The target is the DUF177 domain-containing protein from Thermicanus (the sequence may be one domain of it).
Target sequence: MRLRRSELERAAGVPIPLSFSFPFQEKVNDRGVLSVLEIHFSGEALYAQRMVKITGELRFDATLACSRCLKPLMESFTIPIQEYFAQKGDHLTTTLEEDEINRYSGDEIDLLPPLKEWVLLSLPPYPLCSPDCKGLCPICGANRNEKECGCVTDQIDPRLADLAKFFEK
Starting binder, a minibinder of 76 residues: QPKSDLDYSDPRVARVTDIFENAVFAVLGEYATERLVERAVRKLVREHGVYWLNKEDQKDLARRILRRVRERLARQ
In what follows, structures and binding effects alike are computed inferences, not laboratory observations.

Problem: The first design makes two substitutions in the starting binder: E to R at position 38, in helix 2, and R to E at position 64, in helix 3. Do they help?

Solution: Predicted binding is stronger, and both substitutions are carried forward. In the starting binder, E38 sits close to the target's D99, acid beside acid. R38 lies against D99 instead and forms a salt bridge with it. Position 64 has no steady target contact with either residue. Replacing repulsion with attraction at D99 probably matters, though the two substitutions are not tested apart.

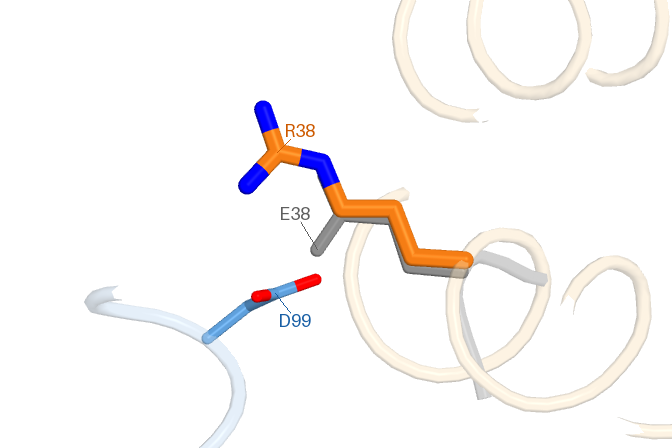
Close-up of E to R at position 38 with the target's D99; the old side chain is gray, the new one orange and the target blue. The close-ups each come from a single predicted structure, whose polar contacts are dashed; only those that persist from model to model count as bonds in the text.

Problem: The working design now carries R38 and E64. What does E to R at position 71, in helix 3, do to it?

Solution: The calculation sees almost no difference, so the working design stays as it is. Neither E71 nor R71 has a steady target contact. Elsewhere, the binder's K55 gains a side-chain H-bond to the backbone of the target's T95, but this brings no clear predicted benefit. A side chain that does not reach the target probably has little to offer it.

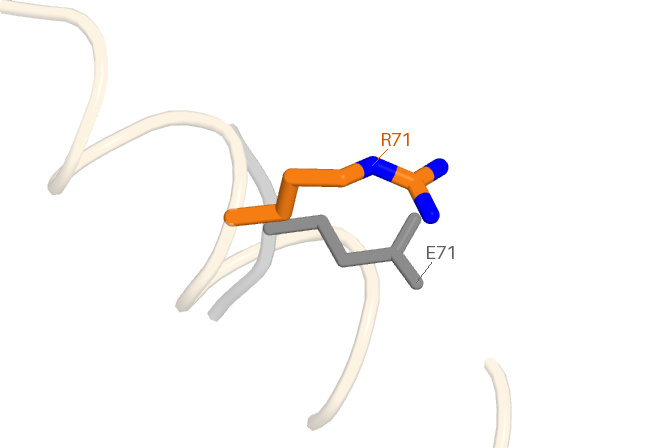
Close-up of E to R at position 71, where no target residue is close enough to be drawn.

Problem: The next design combines I to K at position 19 in helix 1, Y to R at position 31 in the loop before helix 2, and the same E to R at position 71. How does the combination fare?

Solution: It is predicted to bind better, and all three substitutions join the working design. I19 rests on the target's F166, while K19 only grazes F166 and K169. Y31 lies against K27 and V28 of the target; R31 keeps V28 and adds a side-chain H-bond to the backbone of K27. The binder's R39 also gains contact with the target's W118, while A26 loses its backbone H-bond to N29 and K55 its contact with E97. Since R71 is neutral when tested alone, the gain probably involves position 19, position 31 or both, but nothing here separates them.

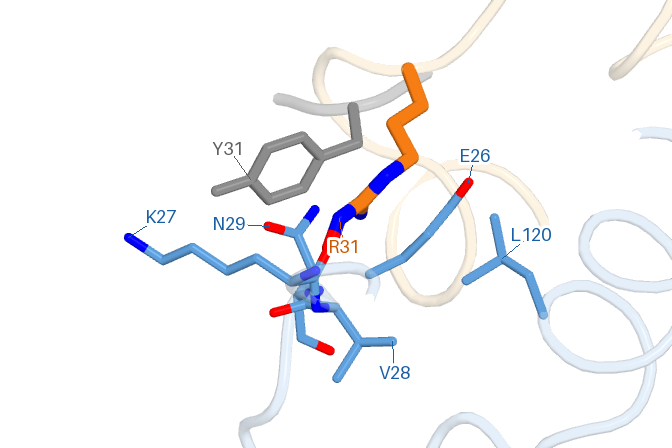
Close-up of Y to R at position 31 with the target's E26, K27, V28, N29 and L120.

Problem: Three substitutions now go in together: E to K at position 30 in the loop, and R to N at position 35 and R to Q at position 39, both in helix 2. What is the effect?

Solution: This design is far inferior by the score and is set aside. R35 has a salt bridge with the target's E117 and side-chain H-bonds to N102 and the backbone of D99; N35 merely grazes D99. R39 has salt bridges with E83 and E117, and Q39 keeps only a contact with D99. Position 30 has no steady contact before or after. The binder also shifts, and A26, V27 and L28 lose contacts with Y126, P125 and L120 respectively. Removing positive charge that faces acids is a likely cause, though the substitutions are not separated.

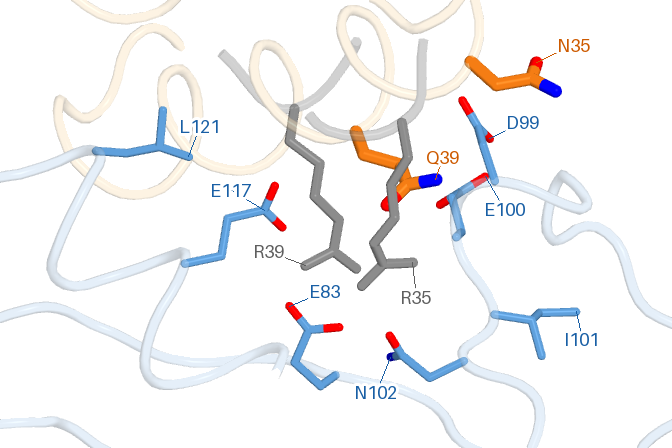
Close-up of R to Q at position 39 and R to N at position 35 with the target's E83, D99, E100, I101, N102, E117 and L121.

Problem: Position 39 is now changed alone in the working design, from R to L. Can a nonpolar side chain serve there?

Solution: The substitution is strongly disfavored by the calculation. L39 still lies against W118 and adds L121, both on the target, but the salt bridges with E83 and E117 and the H-bond to the backbone of D99 are gone. Nearby, R42 loses its salt bridge with D99 and K43 its contact with W118, while R35 gains a salt bridge with E83. The extra nonpolar contact apparently cannot replace the lost positive charge.

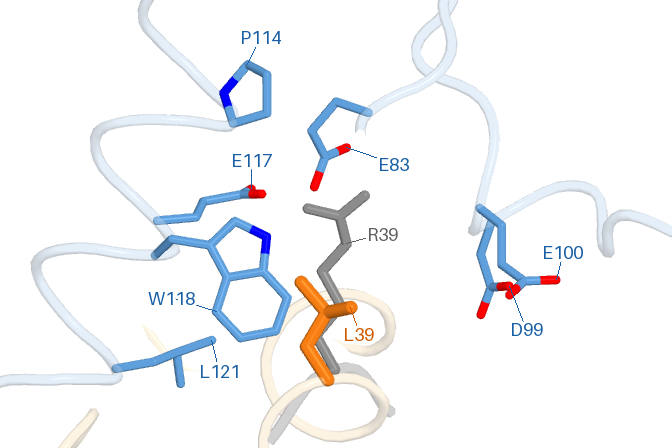
Close-up of R to L at position 39 with the target's E83, D99, E100, P114, E117, W118 and L121.

Problem: Another design changes K to Y at position 19, R to H at position 31 and K to Q at position 43, the last in helix 2. Is it an improvement?

Solution: No; it is predicted to weaken binding. Y19 rests on the target's L163. H31 keeps the H-bond to the backbone of K27 and lies against K27 and L120, but no longer V28. Q43 keeps K43's H-bond to the backbone of L121 while losing the contacts with W118 and L121. R39 also leaves W118, although E30 gains a salt bridge with K27. Lost packing around W118 may contribute, but the binder shifts and the three substitutions cannot be told apart.

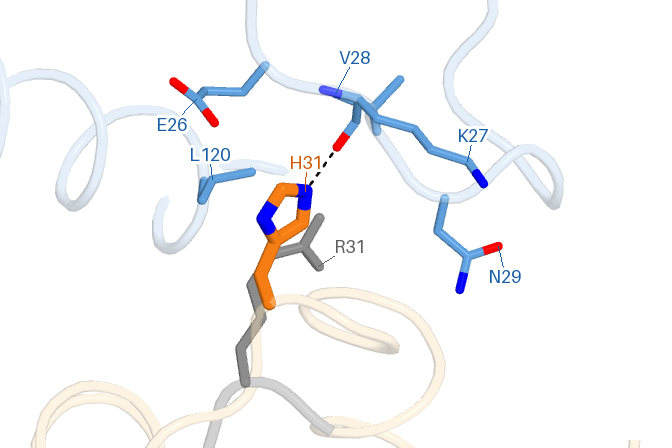
Close-up of R to H at position 31 with the target's E26, K27, V28, N29 and L120.

Problem: What if R39 in the working design becomes T, a small polar residue?

Solution: Predicted binding is much weaker. The model does not settle on a placement for this design, so its new contacts cannot be read. What is at stake is clear from R39 itself, which bridges E83 and E117 on the target. Threonine is uncharged and much shorter, so it presumably cannot do the same.

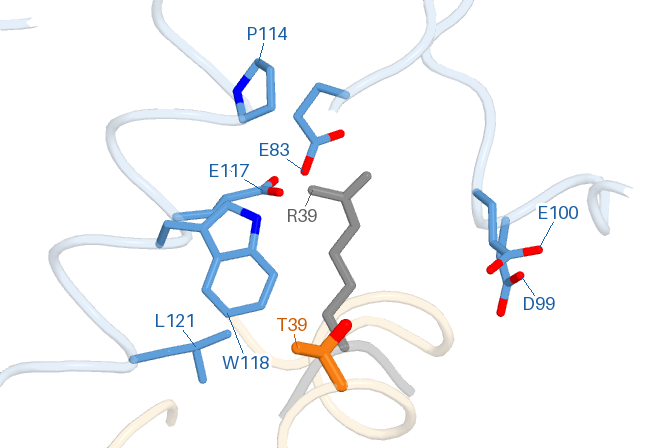
Close-up of R to T at position 39 with the target's E83, D99, E100, P114, E117, W118 and L121.

Problem: Two substitutions come next, E to F at position 30 and K to M at position 43. Does added nonpolar surface help?

Solution: The design is predicted to bind far worse. F30 only brushes the target's D30. M43 keeps K43's contacts with W118 and L121 but loses the H-bond to the backbone of L121, and R39 loses its contact with W118. Methionine's lack of a polar end may matter, yet these modest changes do not fully explain so large a drop, and the pair is not separated.

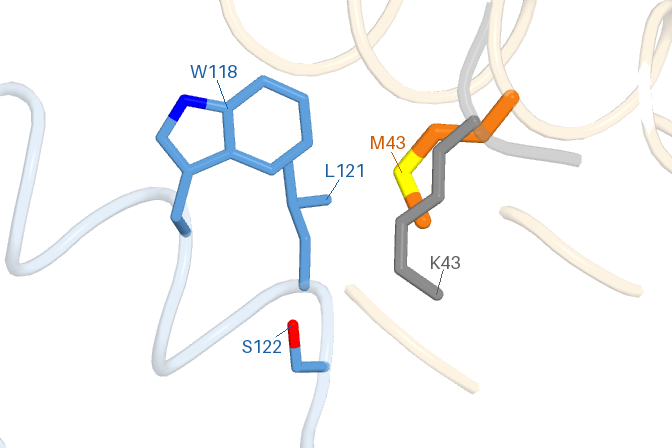
Close-up of K to M at position 43 with the target's W118, L121 and S122.

Problem: D to T at position 10 alters a loop near the start of the binder. Does the interface notice?

Solution: Hardly: the score is about level with the working design, which stays unchanged. Neither D10 nor T10 has a steady target contact, which probably accounts for the indifference.

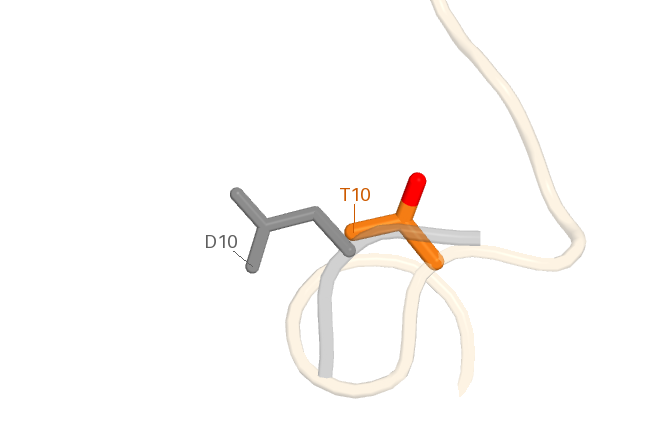
Close-up of D to T at position 10, where no target residue is close enough to be drawn.

Problem: Position 39 is tested again, this time from R to Y. Is a large aromatic side chain an adequate substitute?

Solution: By the score it is far inferior. Again the model finds no placement it can trust, so the contacts of Y39 remain unknown. Tyrosine offers size and a polar group but no positive charge for E83 and E117, which is the likely shortfall.

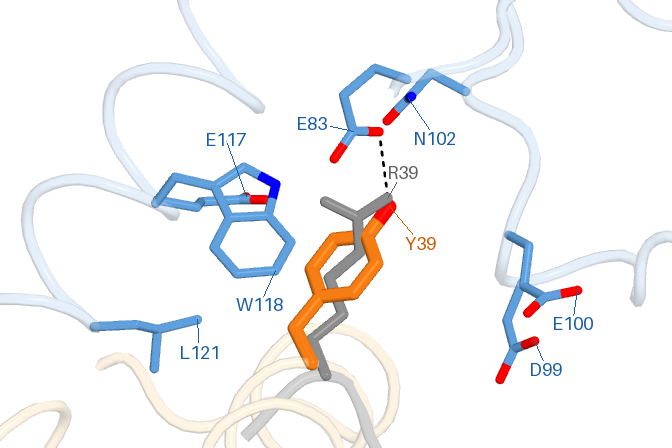
Close-up of R to Y at position 39 with the target's E83, D99, E100, N102, E117, W118 and L121.

Problem: Tyrosine now goes in at two positions, K to Y at 19 and R to Y at 42, the latter in helix 2. What follows?

Solution: The calculation disfavors this design heavily, and no dependable placement emerges. In the working design, K19 only grazes F166 and K169, whereas R42 forms a salt bridge with D99. Tyrosine cannot supply that charge, so position 42 is a plausible source of the loss, but neither substitution is tested alone.

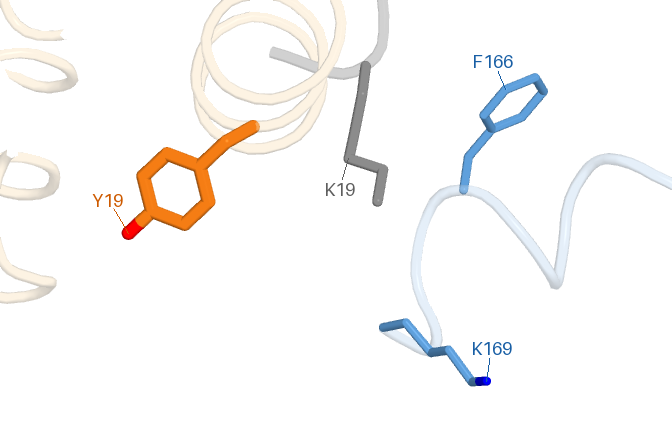
Close-up of K to Y at position 19 near the target's F166 and K169, with the variant laid onto the earlier design's pose.

Problem: Consider D to R at position 18 in helix 1 together with A to L at position 40 in helix 2. Does the larger side chain at 40 pay off?

Solution: Not measurably; predicted binding is about the same, and the working design is kept. Position 18 has no steady target contact either way. A40 grazes the target's L121, and L40 lies firmly against it. K55 also gains a side-chain H-bond to the backbone of T95. The contacts do not explain why these additions bring no benefit.

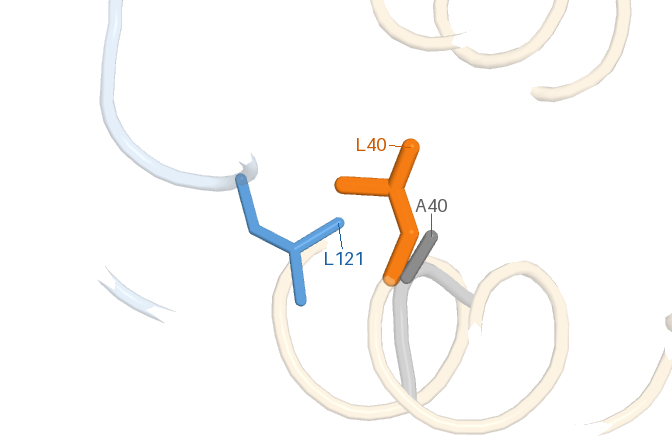
Close-up of A to L at position 40 with the target's L121.

Problem: R to P at position 35 places a proline within helix 2. Can the working design absorb it?

Solution: The substitution is predicted to weaken binding severely, with no reliable placement. R35 otherwise pairs with E117 and forms side-chain H-bonds to N102 and the backbone of D99. Proline has no charge to offer and tends to disrupt helices; either could be responsible.

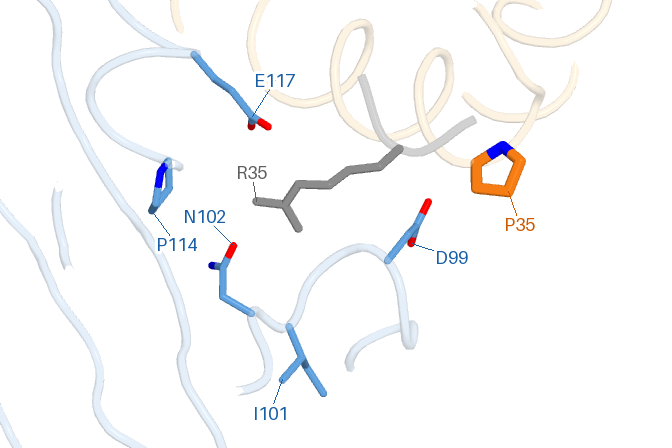
Close-up of R to P at position 35 with the target's D99, I101, N102, P114 and E117.

Problem: Two positions are revisited together, with K to R at position 19 and R to Y at position 31. Is either residue better suited?

Solution: Together they are inferior by the score. R19 has no steady target contact. Y31 keeps the H-bond to the backbone of K27 but lies against K27 rather than V28. Losing the nonpolar contact with V28 may count against the design, though position 19 changes too.

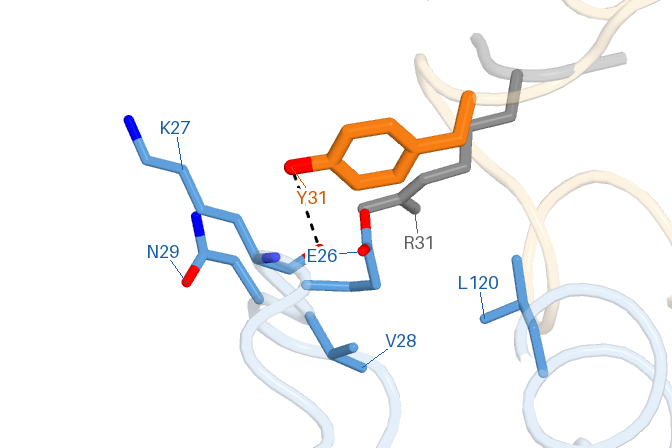
Close-up of R to Y at position 31 with the target's E26, K27, V28, N29 and L120.

Problem: Finally, position 31 alone goes from R to L. Can a nonpolar side chain do without the H-bond to K27?

Solution: Yes: the substitution is favored by the calculation and enters the working design. L31 gives up the H-bond to the backbone of K27 but lies against K27, V28 and L120. F25 and A26 also gain backbone H-bonds to the target's N29. A compact nonpolar side chain probably suits V28 and L120 better than a charged one.

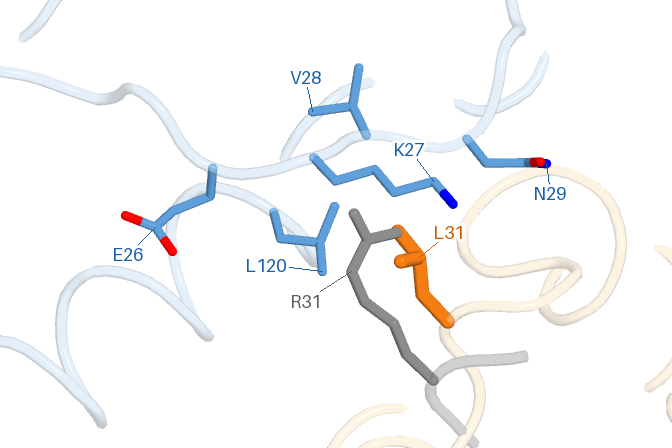
Close-up of R to L at position 31 with the target's E26, K27, V28, N29 and L120.

This last design is the overall best, and its predicted binding is far stronger than the starting binder's. It carries K19, L31, R38, E64 and R71.
Final sequence: QPKSDLDYSDPRVARVTDKFENAVFAVLGELATERLVRRAVRKLVREHGVYWLNKEDQKDLAREILRRVRRRLARQ

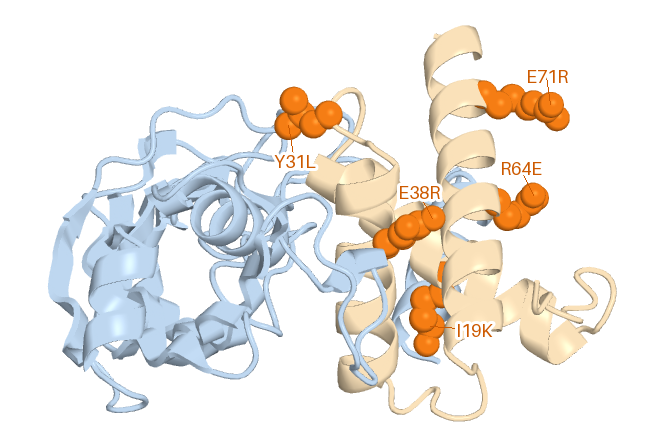
The whole final complex, with the target in pale blue, the binder in pale orange and the side chains that differ from the start as orange spheres.

What the predictions favor, above all, is a positively charged helix 2 facing the target's acids. Position 39 gives the firmest lesson: it wants arginine near E83 and E117, and L, T and Y each fail there alone. Position 35 also favors arginine, near E117 and N102; proline fails alone, and asparagine fails in company. Arginine at 38 and 42 suits D99, though the evidence at both comes from paired substitutions. Lysine at 43, beside W118 and L121, looks worth keeping, with the same reservation.

The loop at position 31 favors leucine against V28 and L120. Nearby, A26, V27 and L28 meet the target's L120, L121, P125 and Y126 in the final model, but they are never varied. Position 19 remains unresolved, although tyrosine appears there only in inferior designs. Positions 10 and 71 make no steady contact and seem to matter little. The things to avoid are acidic side chains near D99, uncharged replacements for R39, and proline within helix 2.